Scientist: The target is a Dabb family protein from Neisseriales: MPNKPLRHLVLFAFKPQAPVAELVAALYALPAAIEEVLSLEGGEDVSPENLAQGYTHAFLLTFADPAARDRYLVHPAHVQFVQMVQEWAAQVLVFDYFAE

The starting binder is a nanobody: DVQLVESGGGLVQPGGSLRLSCAASGDISGILVTGWYRQAPGKQRELVATIYKDDLTNYADSVKGRFTISRDNAKNTVYLQMNSLRPEDTAVYYCNALERKDYWDLTDYWGQGTLVTVSS

Predicted complex (target, then binder):
């Protein structure tokens, strides 16, 4: 299956008093800085089933392949973002899969 | 825990060649990128070349066409082939590797350095 993009799903739960708007803006700045990021979308949980387990935000990044995702993980802009959010994240969940 | 050991430095005449080696030991499964940096006396440490886990490479403009970074996975060793050496290439060369241990933990490892002197 040539051309099977990799989806990188990240869920956050934030600590009380987190500057969530600022953290989300920093995340949305990454595609301009990191060419490996083909797309980024996200939003707040609006599910009615009370199954979000404390997570409030989801973000979905698309990469061309796992190698591009790995280069993203060590990119300085991503490292800076992770350091910024580290103080305020109560939980993080990462789930990577290939798009079908 | 990762250890990096550089070797291959020495004295060489302008126009000559050297091959540096960076041998990695320990649990290297999380290393995503390995690179060479250099530091001349009184200068800031600068990036020379990198090689990613997928073998994509990058070079500083000052060494393009003269230096080649490569990897031997069987030996866990990254090489820097340095050709057409110039006096300006004189520096201590350091190997660096970045490991992603988890979402919050990106750790870098450094070797002790190997001296390259280019002089007639």
């Amino acid at each position: 299956m040539p051309n099977k993009p990799l989806r990188h799903l990240v869920l956050f739960a934030f600590k009380p008093q987190a500057p969530v708007a600022e953290l989300v803006a920093a995340l949305y700045a990454l595609p301009a800085a990191i060419e490996e990021v083909l797309s980024l979308e996200g939003g707040e949980d609006v599910s009615p089933e009370n199954l979000a387990q404390g997570y409030t935000h989801a973000f979905l990044l698309t990469f061309a392949d796992p190698a591009a995702r790995d280069r993203y993980l060590v990119h300085p802009a991503h490292v800076q973002f992770v350091q910024m959010v580290q103080e305020w994240a109560a939980q993080v969940l990462v789930f990577d899969y290939f798009a079908e | 825990d990762v250890q990096l050991v550089e070797s291959g430095g020495g004295l060489v005449q302008p126009g000559g060649s050297l091959r540096l080696s960076c041998a990695a030991s320990g649990d290297i499964s999380g290393i995503l990128v390995t690179g060479w940096y250099r530091q001349a006396p009184g200068k800031q440490r600068e990036l020379v070349a990198t090689i990613y886990k997928d073998d994509l490479t990058n070079y500083a403009d000052s060494v393009k066409g003269r230096f080649t970074i490569s990897r031997d996975n069987a030996k866990n060793t990254v090489y820097l082939q340095m050709n057409s050496l110039r006096p300006e290439d004189t520096a201590v060369y350091y190997c660096n590797a970045l490991e992603r241990k988890d979402y919050w933990d990106l750790t870098d490892y450094w070797g002790q350095g190997t001296l390259v002197t280019v002089s007639s």

How does it sit?

Colleague: Every structure and change in binding here is computed, not measured. Numbering runs sequentially along each chain. The binder's CDR1 and CDR2 lie against a target helix: L32, V33 and Y52 meet its V74, while Y52, D54 and L56 surround its R71. In CDR3, L98, R100 and L106 touch target V74, L73 and V79 respectively, and Y103 and W104 cover a hydrophobic patch around target V82 and V92.

Scientist: What happens with the binder substitutions Y to L at position 52 and L to E at position 98?

Colleague: That variant is far less likely to bind, by the model. Y52 lies against target R71 and V74, and L98 against V74. Losing the ring or putting charge beside valine could hurt, but there is no reliable pose to inspect.

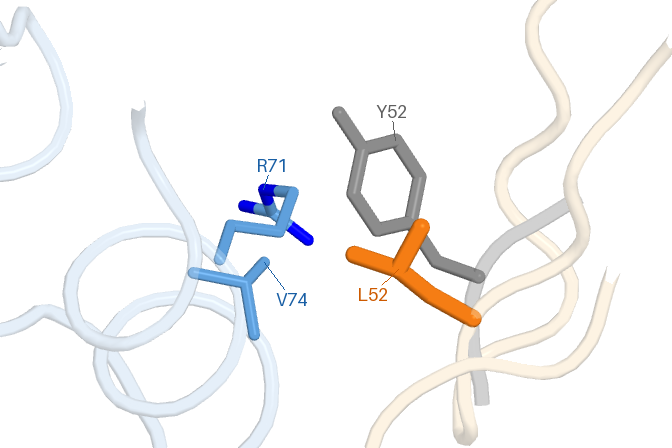
Y to L at position 52 near target R71 and V74, with the old side chain gray, the new orange and target residues blue. The close-ups each come from a single predicted structure, whose polar contacts are dashed; a bond that most other predictions lack is treated as absent in the text.

Scientist: And Y to K at position 52, with Y to L at position 103?

Colleague: It comes out far behind in the prediction, with its placement uncertain. Lysine may repel target R71, and leucine may not fill the space Y103 occupies against target F12, V82, V92 and V94.

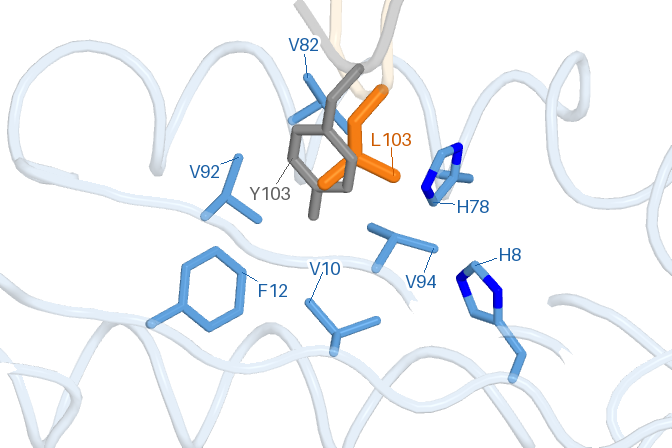
Y to L at position 103, overlaid on the parent pose, near target F12, V82, V92 and V94.

Scientist: What about L to S at position 56 and Y to R at position 103?

Colleague: Binding is again much less likely, by the model, and no clear pose emerges. Serine offers target R71 less surface than leucine, and arginine brings charge to a hydrophobic patch. Either could be responsible.

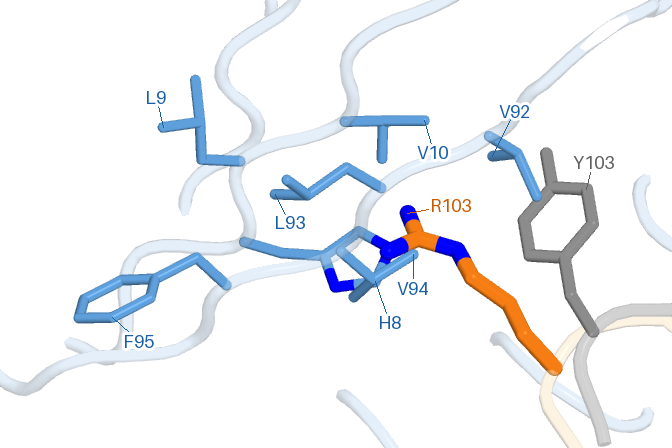
Y to R at position 103, overlaid on the parent pose, near target V10, V92 and V94.

Scientist: L to N at position 32, with W to F at position 104?

Colleague: The prediction puts it behind, without a dependable pose. Polar asparagine may suit target L73 and V74 less than leucine does, and phenylalanine may cover less of tryptophan's footprint on target V82, V85, Q86, A89 and V92.

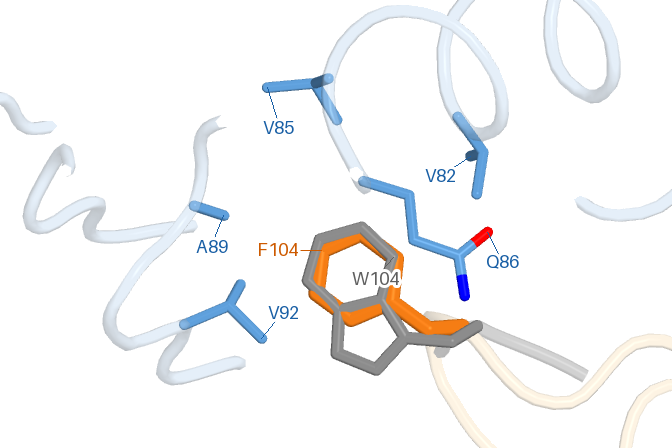
W to F at position 104 near target V82, V85, Q86, A89 and V92.

Scientist: How about L to Q at position 56 and Y to D at position 103?

Colleague: This falls far behind in the prediction and cannot be placed reliably. Burying aspartate among the target's valines would probably be costly, though glutamine may also disturb the packing on target R71.

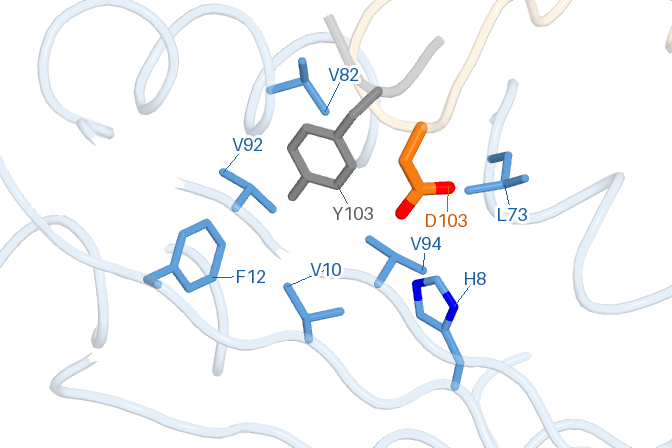
Y to D at position 103 near target F12, V82, V92 and V94.

Scientist: Y to I at position 103, plus W to F at position 104?

Colleague: It is less likely to bind, by the model, and its contacts are uncertain. Both replacements are hydrophobic but smaller, suggesting that the patch around target V82 and V92 needs shape as well as greasiness.

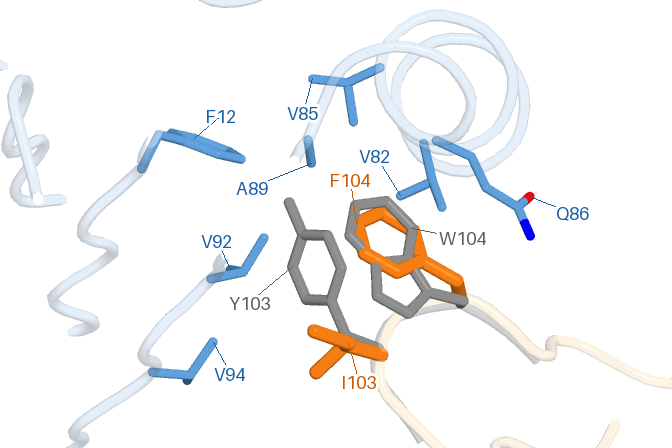
Y to I at position 103 and W to F at position 104 near target F12, V82 and V92.

Scientist: What does L to G at position 32 do alone?

Colleague: It comes out ahead in the prediction and replaces the starting design as the parent sequence. Leucine rests on target D70, L73 and V74, whereas glycine only grazes V74. The binder's neighbouring I31 takes over those contacts, so removing the side chain may let CDR1 settle differently.

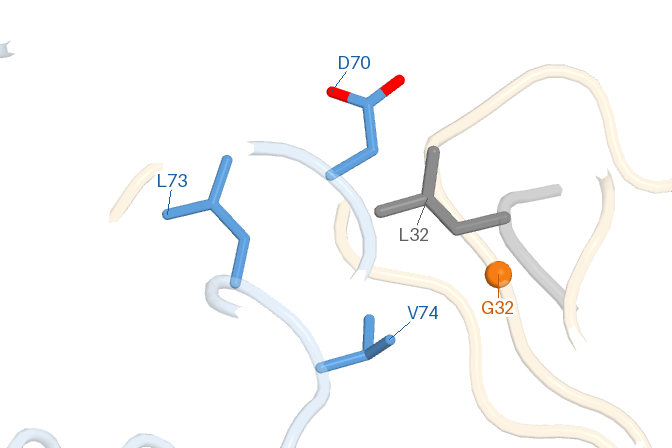
L to G at position 32 near target D70, L73 and V74.

Scientist: From there, I to T at position 31 and L to T at position 98?

Colleague: The model makes binding less likely. I31 loses its new contacts, L98 loses its light touch on target V74 and V79, and neither threonine engages steadily. Binder K53 gains a salt bridge to target D70, apparently too little to offset the lost packing.

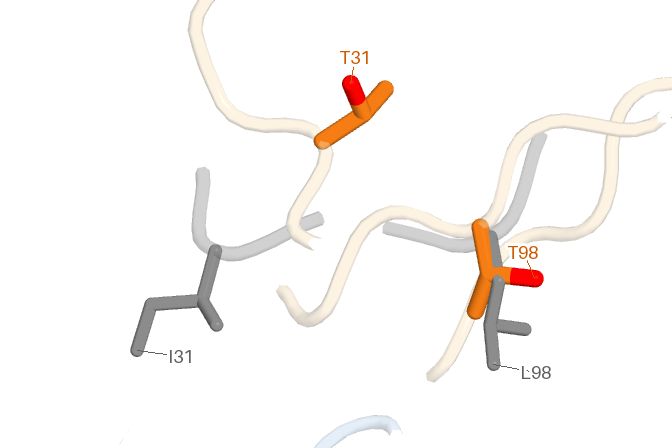
I to T at position 31 and L to T at position 98, with the parent overlaid on the new pose and no target residue near enough to draw.

Scientist: Y to F at position 52, with W to Y at position 104?

Colleague: That lands far behind in the prediction, with no trustworthy pose. It removes a hydroxyl near target R71 and V74 and shrinks the ring over the hydrophobic patch. This pairing cannot separate the effects.

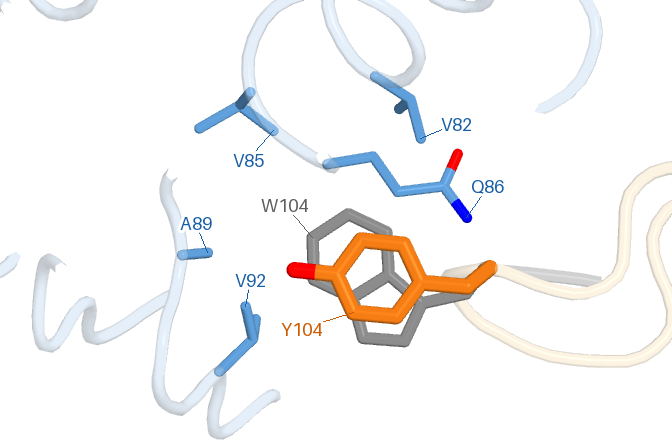
W to Y at position 104 near target V82, V85, Q86, A89 and V92.

Scientist: And L to P at position 56?

Colleague: It is much less likely to bind, by the model. Leucine leans on target R71; proline could lose that contact or distort the CDR2 backbone, but the pose is too uncertain to tell.

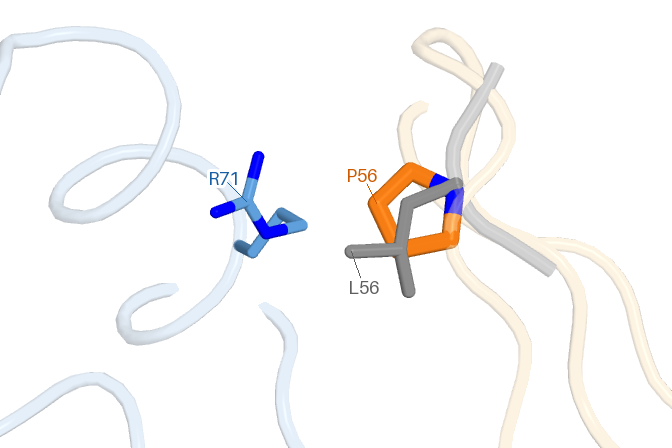
L to P at position 56 beside target R71.

Scientist: What of I to V at position 31 and L to D at position 56?

Colleague: The prediction leaves it far behind, its placement unresolved. Valine has less reach toward target L73 and V74. Aspartate might seem a partner for target R71, but it gives up leucine's nonpolar surface, which may matter more here.

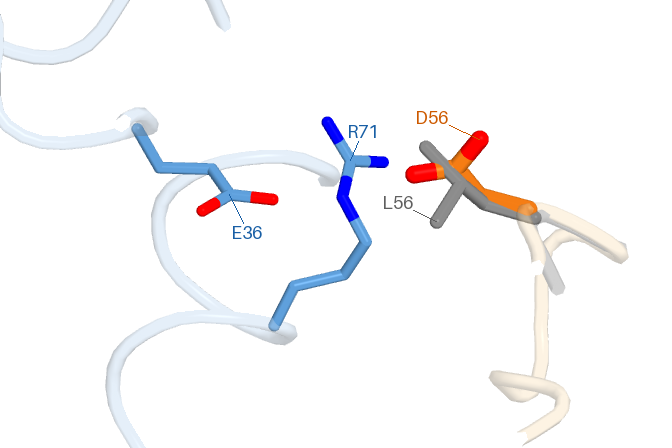
L to D at position 56 near target E36 and R71.

Scientist: D to E at position 54, by itself?

Colleague: By the model, binding becomes far less likely. D54 touches target A67 and forms a salt bridge with R71, while glutamate yields no convincing pose. The charge is unchanged, so the extra length probably spoils the fit.

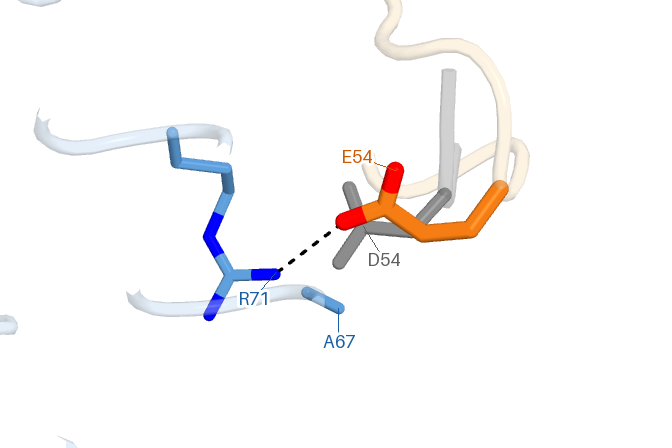
D to E at position 54 near target A67 and R71.

Scientist: In CDR3, R to Y at position 100 and W to Y at position 104?

Colleague: This variant comes out ahead in the prediction and becomes the parent sequence. Y100 trades arginine's hydrogen bond to the target L73 backbone for broader packing across L73, H78 and V82. Y104 covers less than tryptophan but keeps target V92 and hydrogen bonds to the A89 backbone. Binder Y103 gains target V85 and a backbone hydrogen bond to Q86, while binder I31 loses its contacts.

CDR3 seems to fit better overall, though neither substitution can take sole credit. Since tyrosine is acceptable at 104 here, suspicion for the earlier setback shifts toward F52.

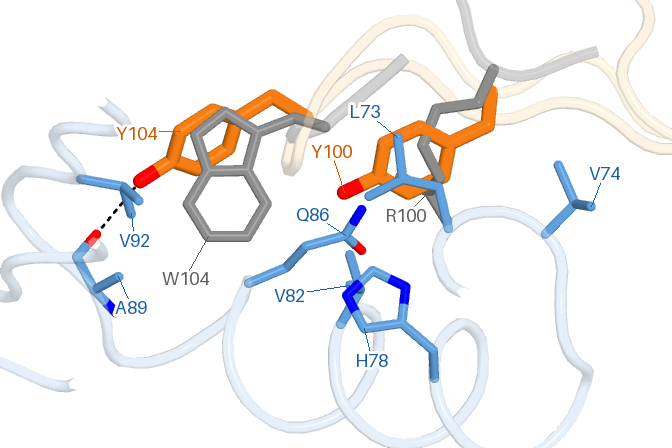
R to Y at position 100 and W to Y at position 104 near target L73, H78, V82, A89 and V92.

Scientist: Then Y to W at position 103, with Y to F at position 104?

Colleague: It comes out behind in the prediction. W103 keeps tyrosine's contacts and adds target F81; F104 keeps target V92 but loses the hydrogen bond to A89. Tryptophan may crowd the site, but the contacts don't clearly explain the result.

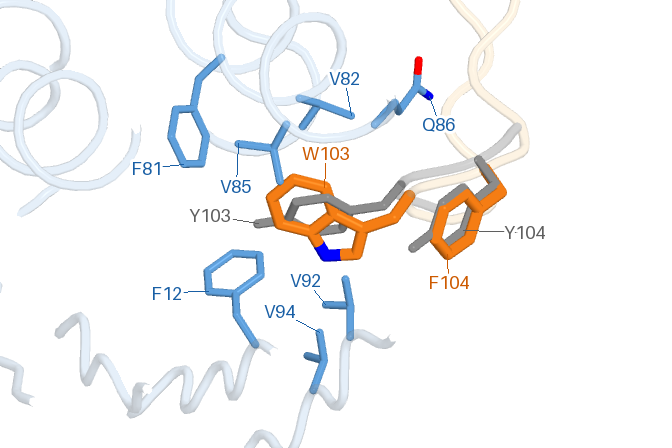
Y to W at position 103 and Y to F at position 104 near target F12, F81, V82 and V92.

Scientist: And Y to F at position 104, with L to M at position 106?

Colleague: That is more likely to bind, by the model, and both substitutions enter the parent sequence. F104 rests against target A89 and V92 without the hydrogen bond. Where leucine meets only target V79, flexible methionine also reaches V82 and Q83. That wider contact may help, although neither change is isolated.

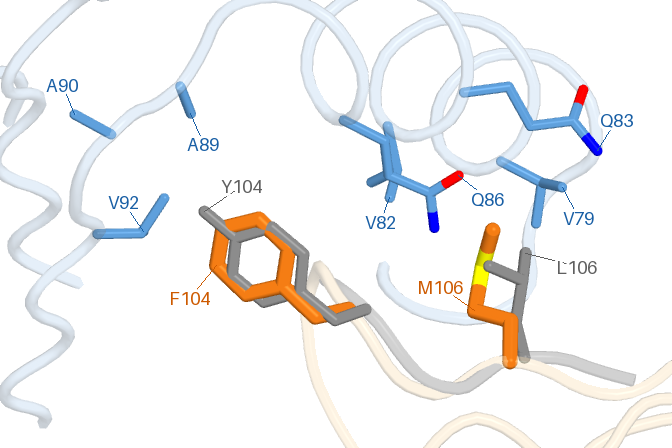
Y to F at position 104 and L to M at position 106 near target V79, V82, Q83, A89 and V92.

Scientist: What about G to L at position 32 and Y to K at position 103?

Colleague: It drops far behind in the prediction, with no settled pose. Leucine restores bulk where glycine skims target V74, and lysine replaces a ring nestled among target F12, F81, V82, V85 and V92. The starting design accommodates L32, so the charge is the likelier problem.

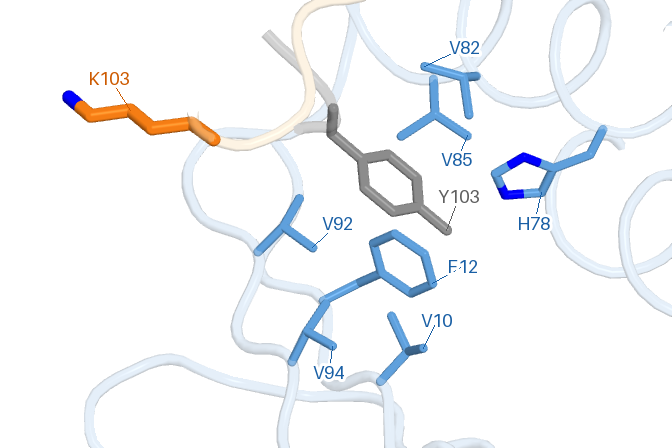
Y to K at position 103, overlaid on the parent pose, near target F12, V82, V85 and V92.

Scientist: Which design is best overall?

Colleague: The one carrying G32, Y100, F104 and M106, which is far ahead of the start in the prediction and has a confidently modelled interface: DVQLVESGGGLVQPGGSLRLSCAASGDISGIGVTGWYRQAPGKQRELVATIYKDDLTNYADSVKGRFTISRDNAKNTVYLQMNSLRPEDTAVYYCNALEYKDYFDMTDYWGQGTLVTVSS

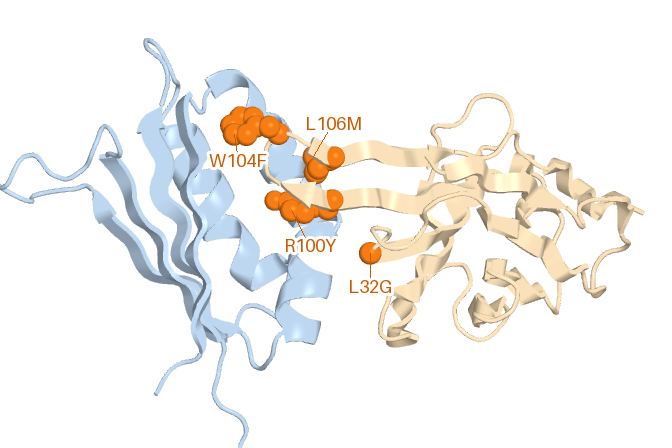
The final complex, with the target pale blue, the binder pale orange and side chains that differ from the start as orange spheres.

Scientist: So what does this target want from a binder?

Colleague: The predictions favor an aromatic, hydrophobic CDR3: Y100 against target L73 and H78, Y103 in the patch around F12 and V82, F104 on A89 and V92, and M106 along V79, V82 and Q83. In CDR2, they favor keeping Y52, the short acidic D54 and nonpolar L56 around target R71. Glycine is preferred to leucine at binder position 32, while nonpolar V33 and L98 cover target V74.

They argue against lengthening D54, putting proline at 56 or bringing charge onto the hydrophobic surfaces. Every variant replacing Y52 or Y103 falls behind, always alongside another substitution, so the cautious choice is to keep both tyrosines.